# Antibody loops against the RNA polymerase subunit Rpo4

The target was DNA-directed RNA polymerase subunit Rpo4 from Thermoplasmata.

Target sequence: MSERYVSLAEVRDLLTAEGEKRELLVTQKASRDHAQAVCALSVEDAEALAKEVKVSPDITDAVAYKIADLLPQYPEDIRAILAKERLNLEPAKVEQIIQIVGKYI

Starting antibody Fv, with VH and VL each numbered sequentially: VH: QVQLVESGGGLIQPGGSLRLSCAASGFSFGIYVMSWVRQAPGKGLEWVSVITNSGSTNYADSVKGRFTISRDNSKNTLYLQMNSLRAEDTAVYYCARLRLRKTYFAYWGQGTLVTVSS VL: QSALTQPPSASGSPGQSVTISCTGTSSDLGEDNYVSWYQQHPGKAPKLMIYENSKRYSGVPDRFSGSKSGNTASLTVSGLQAEDEADYYCSSGDEDELSVVFGGGTKLTVL

Computed backbone of the complex, before any changes:
């Protein structure tokens, strides 16, 4: 069974729906409450943003979902995310990601 | 609490110029897409211009070449430079925050009146 | 002259329902466009009511509903109340072209 990446928006929606059916574990309640507090996007928009920010073949799903979760809005935030993945993009691509993120807020 | 406050409206003769300002507060101005929307007295809403967080702009055909939208993020201020004004530019001008994705305006100022009359 | 066409007026009695239409070209209100609806009372700024065709903005009563089919969007106000008397505008845009259009507006009268 393969793992897949999920957005914080999907985590929010899944745990919210499960909590309406049964009592969540303490750790699950904490995760739901965190995702509800920080995630602004619908699942559809989070998935669309993750797809749209793949402006280079070097941007992995992990990086794309991190961008969709964090909504980085300044070039230095993008570079911090990329540095953890040992990825380096030319400034025009970094600015393209910033413009794309700005459409979703 | 988000606030948008327009200023700079007034009475001007045809052919004149006027600069509108919109002071923004209660949010991180520089990361949002901003727009001007106008409304002639007794008439409907008309989109005028947009400026993105990255500085890209566009204009309604009715104002292209005469109006320039700009922003100063250090001052949390949106501008509209209006040149070669015409009688049909008479309107209340609203500053609004725009979400481009699936396009809507959740936040509006109260507007500033521009009257172009001889 | 508005890119989106709305009836200039609509009316209903308290407690009834009224539907306001908004029609555009496929480039203005087709499959790739989302409609939003705004309420405006005299002397006030517009207020967002519906976005993404059918989602109610925060604080908007559930008697306001929206839909879109083909190149036509509809705003339905059920259970009409006196405070619903206002002007209503539809709007759509193109995030890639950075463009926005509005309907001509509909004056809703509560009889």
């Amino acid at each position: 069974m393969s793992e897949r990446y999920v957005s914080l928006a999907e985590v929010r929606d899944l745990l919210t729906a499960e909590g309406e059916k049964r009592e969540l574990l303490v750790t699950q309640k904490a995760s739901r409450d965190h995702a509800q507090a920080v995630c602004a996007l619908s699942v559809e928009d989070a998935e669309a943003l993750a797809k749209e920010v793949k402006v280079s073949p070097d941007i992995t799903d992990a990086v794309a979902y991190k961008i969709a979760d964090l909504l980085p809005q300044y070039p230095e935030d993008i570079r911090a995310i990329l540095a953890k993945e040992r990825l380096n993009l030319e400034p025009a691509k970094v600015e393209q990601i910033i413009q794309i993120v700005g459409k979703y807020i | 609490q988000v606030q948008l406050v327009e200023s700079g409206g007034g009475l001007i003769q045809p052919g004149g110029s006027l600069r509108l300002s919109c002071a923004a507060s209660g949010f991180s101005f520089g990361i949002y897409v901003m727009s001007w929307v106008r409304q002639a007295p007794g008439k409907g809403l008309e989109w005028v211009s947009v400026i993105t967080n990255s500085g890209s702009t566009n204009y309604a055909d009715s104002v292209k070449g005469r109006f320039t939208i700009s922003r100063d993020n250090s001052k949390n201020t949106l501008y509209l430079q209006m040149n070669s004004l015409r009688a049909e530019d008479t309107a209340v001008y609203y500053c609004a925050r725009l979400r481009l994705r699936k396009t809507y305006f959740a936040y509006w100022g109260q507007g500033t009146l521009v009257t172009v009359s001889s | 002259q508005s890119a989106l066409t709305q009836p200039p007026s609509a009316s209903g009695s308290p407690g009834q329902s009224v539907t306001i239409s908004c029609t555009g070209t496929s480039s203005d209100l087709g499959e790739d466009n989302y409609v939003s609806w705004y309420q405006q009372h005299p002397g006030k700024a517009p207020k967002l009511m519906i976005y993404e065709n059918s989602k109610r903005y925060s604080g908007v009563p559930d008697r306001f509903s929206g839909s879109k089919s083909g190149n036509t969007a509809s705003l339905t106000v059920s259970g009409l109340q006196a405070e619903d008397e206002a002007d209503y505008y539809c709007s759509s845009g193109d995030e890639d072209e950075l463009s926005v259009v509005f309907g001509g507006g509909t004056k809703l009268t509560v009889l």

Every structure here was predicted, and every statement about binding was inferred from those predictions rather than measured.

## CDR-H3 at the target's Glu44 and Asp45

The first design put leucine in place of VH Lys102, and it ranked lower than the starting antibody. The lysine had formed salt bridges with Glu44 and Asp45, neighbouring acidic residues on a target helix. Leucine, which has no charge, only grazed Asp45. A close approach between VL Glu52 and the target's Asp45 also disappeared, but relief from that like-charge pairing apparently did not make up for the lost salt bridges. Lysine stayed.

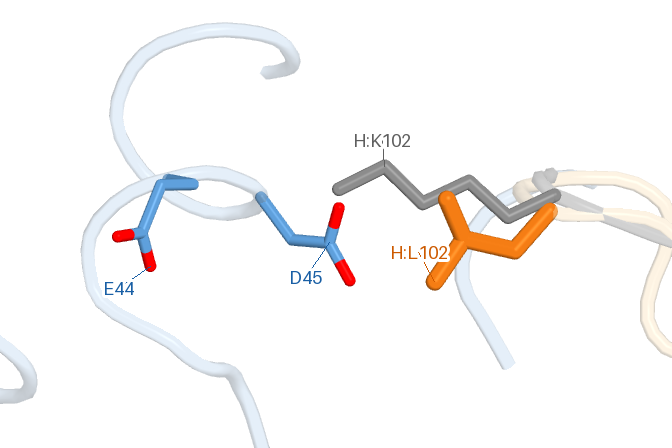
Leucine in place of VH Lys102 beside the target's Glu44 and Asp45, with the old side chain in gray, the new one in orange and target residues in blue. Each close-up shows one of several predicted models, with close polar atoms joined by dashes; some don't hold up in repeat predictions, and the text doesn't count them.

With glutamine in place of VH Arg99, the design ranked far lower than the start. The arginine had made a salt bridge with the target's Asp45, hydrogen-bonded to the backbone of its Tyr104, and lain against Tyr104 and Ile105. The variant could not be placed reliably on the target, so its contacts were unknown. Glutamine can donate hydrogen bonds but is shorter and neutral, which suggested that arginine's charge or reach mattered here.

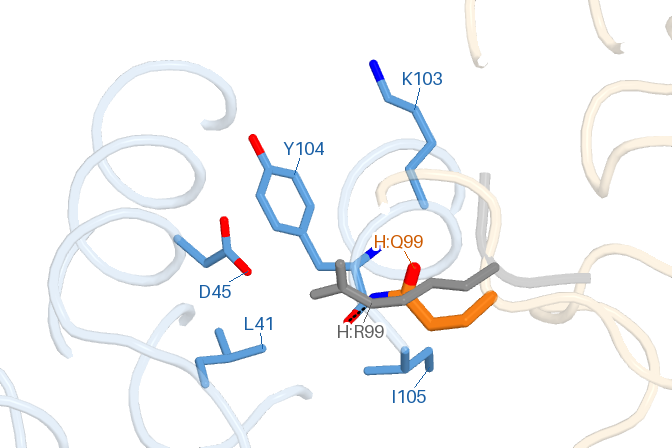
Glutamine in place of VH Arg99, shown with the target's Asp45, Tyr104 and Ile105.

## CDR-H1 at the target's Gln73 and Tyr74

Valine in place of VH Ile31 left the ranking about level with the start. Isoleucine had rested against the target's loop residues Gln73, Tyr74 and Ile105, and valine, similarly branched but one carbon smaller, reached them all. The extra carbon seemed to add little, and the replacement was not kept.

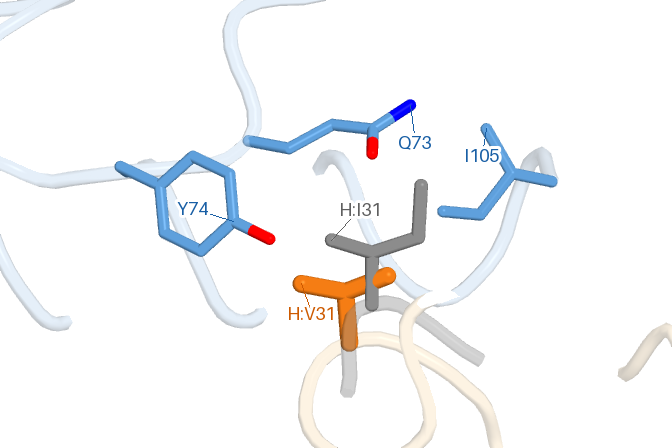
Valine in place of VH Ile31, next to the target's Gln73, Tyr74 and Ile105.

A design with proline in place of VH Ser28 also performed about like the start in silico. Serine had only brushed the target's Tyr74, and proline made similarly faint contact with Gln73 and Tyr74. Proline restricts the backbone and can stiffen a loop, but it brought no evident benefit at this edge of the interface. The starting antibody remained the best design so far.

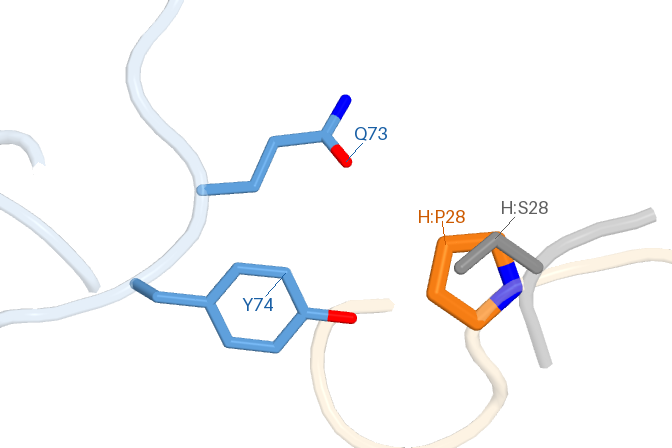
Proline in place of VH Ser28, near the target's Gln73 and Tyr74.

## The VH loops around the target's C-terminal helix

Valine in place of VH Ser54, in CDR-H2, gave a design predicted to bind more tightly than the start. Serine had lain against the target's Gln99, while valine touched both Gln99 and Glu95, a helical turn away. Although these target residues have polar tips, their carbon stems offer a surface that a small hydrophobic group can cover, which may explain the gain. Elsewhere, VL Glu95 settled against the target's Lys103, and VL Asp96 came near the like-charged Glu52 of the target. This became the best design so far.

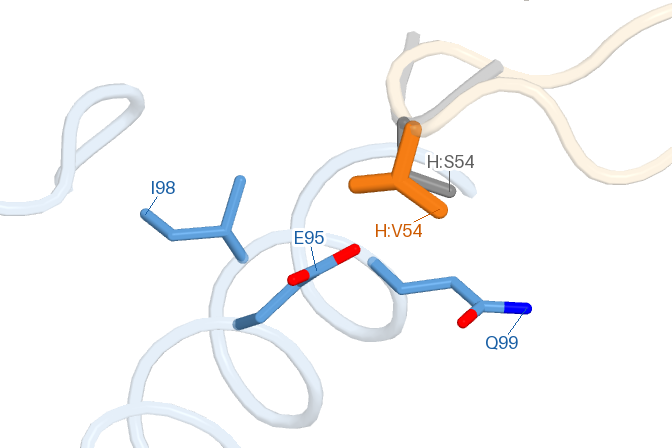
Valine in place of VH Ser54, shown with the target's Glu95, Ile98 and Gln99.

The next design added phenylalanine in place of VH Val33, in CDR-H1, and outperformed the Val54 design in silico. Valine had scarcely reached the target's Gly102, whereas the ring lay across Gln99, Gly102 and Lys103. Glycine has no side chain and leaves a shallow hollow on a helix, which a flat ring could plausibly fill.

The surroundings changed too. VH Thr52 gained a hydrogen bond and close contact with the target's Gln99, and VH Asn53 came to rest against its Ile98. VL Glu95 and VL Asp96 no longer crowded the target's Glu52, although VL Glu95 gave up its packing against the target's Lys103. The benefit may therefore have extended beyond the ring itself. The best design so far now carried VH Phe33 and VH Val54.

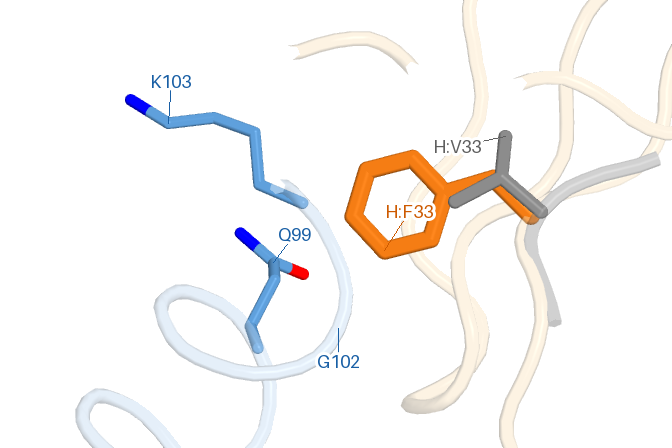
Phenylalanine in place of VH Val33, beside the target's Gln99, Gly102 and Lys103.

Lysine in place of VH Phe33 ranked far below that design. The ring's contacts with the target's Gln99, Gly102 and Lys103 gave way to a complex too uncertain to interpret. A flexible chain would be a poor substitute for a broad nonpolar face, and its positive charge might have been repelled by the target's Lys103. Phenylalanine was retained.

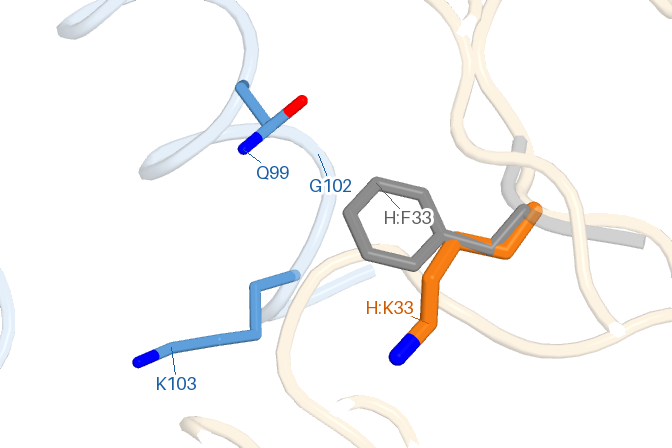
Lysine in place of VH Phe33, laid onto the earlier design's pose with the target's Gln99, Gly102 and Lys103.

Threonine in place of VH Ile31 made little difference to the ranking against the best design so far. It kept isoleucine's contact with the target's Gln73 and Tyr74, lost that with Ile105, and added a hydrogen bond to Gln73. The polar contact may have offset the smaller hydrophobic surface. Isoleucine stayed.

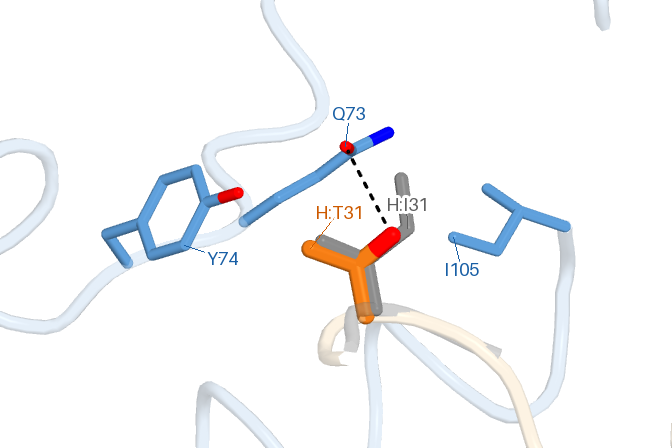
Threonine in place of VH Ile31, shown with the target's Gln73, Tyr74 and Ile105.

## CDR-H3 between the target's Asp45 and Tyr104

When tyrosine stood in place of VH Arg101, the design was predicted to bind far more weakly than the best design so far. The arginine had paired with the target's Asp45 and rested against its Lys103 and Tyr104, while its main chain hydrogen-bonded to that of Lys103. No dependable binding arrangement emerged for the variant. Tyrosine could in principle make the same backbone bond, so the likelier causes were the missing charge or a rigid ring that fitted badly.

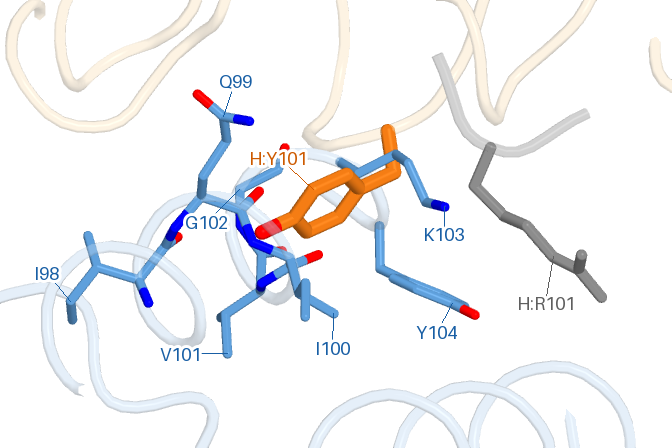
Tyrosine in place of VH Arg101, laid onto the earlier design's pose near the target's Gly102, Lys103 and Tyr104.

Tyrosine in place of VH Arg99 underperformed the best design so far in silico by a wide margin. Like arginine, it hydrogen-bonded to the backbone of the target's Tyr104 and lay against Tyr104 and Ile105, and it even reached Lys103. It could not, however, form the salt bridge with the target's Asp45.

Other contacts suffered as well. VH Leu100 lost its backbone hydrogen bond with the target's Lys103, while VH Lys102 lost its salt bridge and VL Tyr34 its hydrogen bond with the target's Glu44. VL Glu95 again approached the target's Glu52. Taken with the glutamine result, this suggested that the charge at VH position 99 helped seat the whole loop, and that packing could not stand in for it. Both arginines were kept.

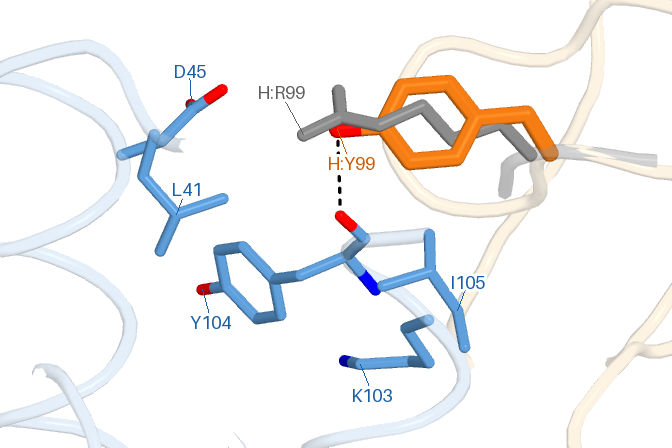
Tyrosine in place of VH Arg99, shown with the target's Asp45, Lys103, Tyr104 and Ile105.

## CDR-H2 and CDR-H1 from the target's Gln99 to Tyr74

A design with threonine in place of VH Ser56, in CDR-H2, ranked about even with the best design so far. Both residues hydrogen-bonded to the target's Gln99. Threonine preserved the hydroxyl and its added methyl group found no new partner, so serine remained.

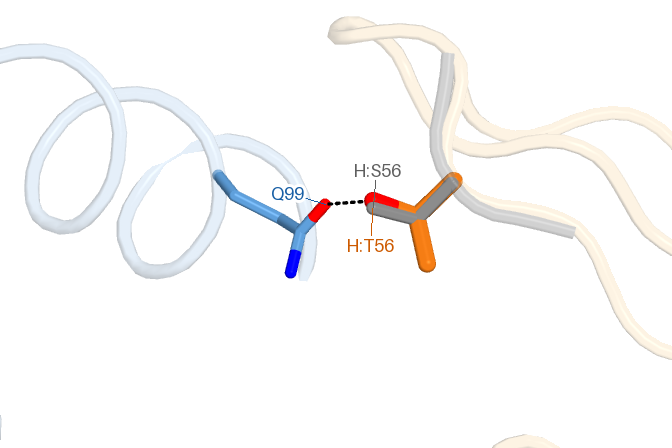
Threonine in place of VH Ser56, beside the target's Gln99.

Isoleucine in place of VH Phe33 was predicted to bind more weakly than the best design so far. Of the target residues the ring had covered, isoleucine reached Lys103 but not Gln99 or Gly102. VH Thr52 also lost its hydrogen bond and packing with the target's Gln99, and VH Asn53 no longer leaned on its Ile98. These CDR-H2 contacts had arrived with phenylalanine and now left with it, which suggested that the ring's size and shape mattered beyond simple hydrophobicity.

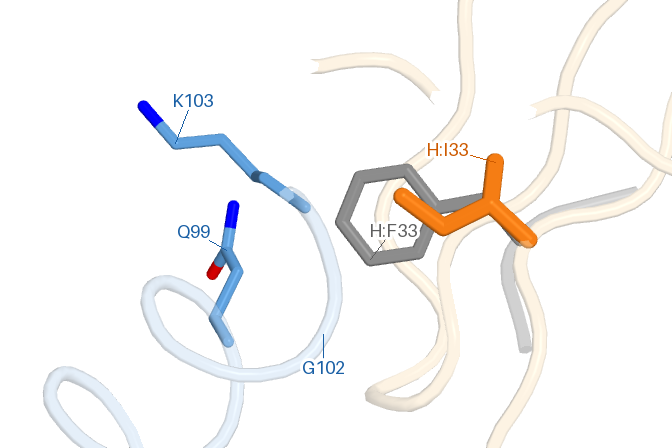
Isoleucine in place of VH Phe33, shown with the target's Gln99, Gly102 and Lys103.

With asparagine in place of VH Phe33, the design ranked far below the best design so far. Its position on the target was too uncertain to show what became of the ring's contacts with the helix. Asparagine is small and polar, and probably could not cover the surface around the target's Gly102. Because it is neutral, charge repulsion could not be the whole explanation for the poor results at this position. Phenylalanine stayed.

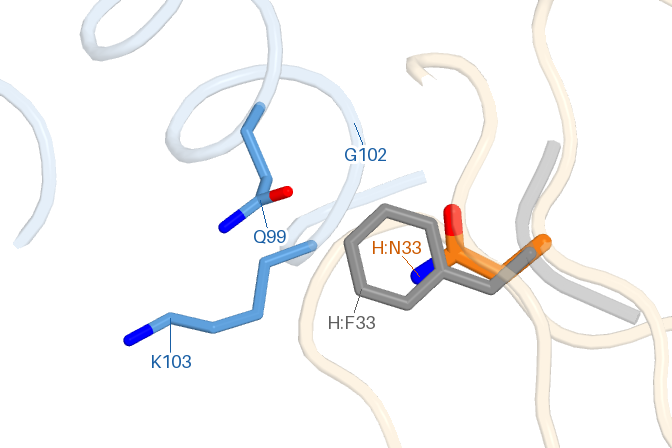
Asparagine in place of VH Phe33, laid onto the earlier design's pose with the target's Gln99, Gly102 and Lys103.

Serine in place of VH Ile31 was predicted to bind about as tightly as the best design so far. It hydrogen-bonded to the target's Gln73 and Tyr74 and stayed against Gln73, but gave up isoleucine's packing with Tyr74 and Ile105. As with threonine, polar contacts seemed able to substitute for nonpolar ones here. The replacement was not carried forward.

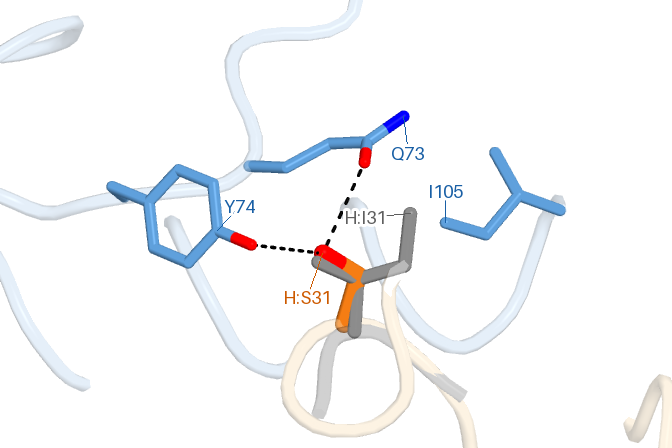
Serine in place of VH Ile31, next to the target's Gln73, Tyr74 and Ile105.

Asparagine in place of VH Ser56 left the ranking essentially unchanged from the best design so far. Its amide kept a hydrogen bond to the target's Gln99 and also lay against that residue. The added contact brought no clear advantage, and serine was retained.

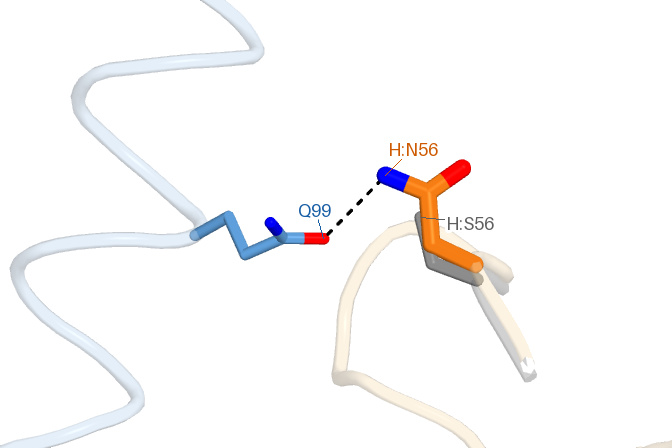
Asparagine in place of VH Ser56, beside the target's Gln99.

## The whole interface

The best design overall carried phenylalanine in place of VH Val33 and valine in place of VH Ser54. It ranked far higher than the start, and its interface was predicted with confidence.

Final sequences: VH: QVQLVESGGGLIQPGGSLRLSCAASGFSFGIYFMSWVRQAPGKGLEWVSVITNVGSTNYADSVKGRFTISRDNSKNTLYLQMNSLRAEDTAVYYCARLRLRKTYFAYWGQGTLVTVSS VL: QSALTQPPSASGSPGQSVTISCTGTSSDLGEDNYVSWYQQHPGKAPKLMIYENSKRYSGVPDRFSGSKSGNTASLTVSGLQAEDEADYYCSSGDEDELSVVFGGGTKLTVL

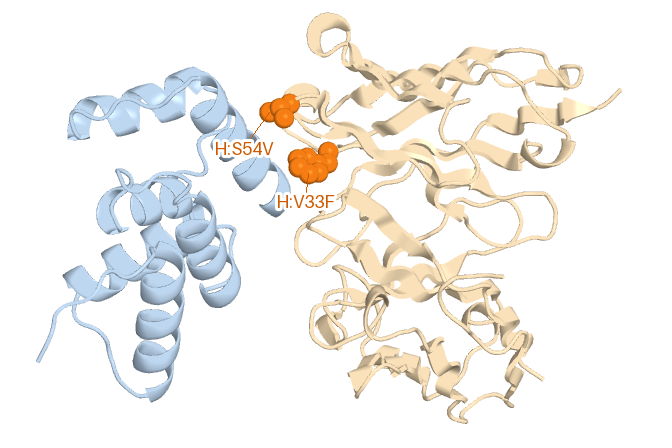
The whole final complex, with the target in pale blue, the binder in pale orange and the side chains that differ from the start as orange spheres.

The predictions favored long, positively charged side chains in CDR-H3. VH Arg99, Arg101 and Lys102 all paired with the target's Asp45, and the lysine also reached its Glu44. Backbone hydrogen bonds to the target's Lys103 and Tyr104 accompanied these salt bridges. Every neutral replacement tried at these positions ranked lower, and far lower at the arginines.

Along the target's C-terminal helix, the predictions favored an aromatic ring at VH position 33, over Gly102, and a small hydrophobic side chain at VH position 54, against Glu95, Ile98 and Gln99. There was more freedom at the edges. VH position 56 accepted serine, threonine or asparagine, each hydrogen-bonding to the target's Gln99. VH position 31 accepted small polar or branched nonpolar residues, and VH position 28 tolerated proline.

The changes to avoid, on these predictions, were removing positive charge from CDR-H3 and exchanging the ring at VH position 33 for an aliphatic side chain or, above all, a polar or charged one.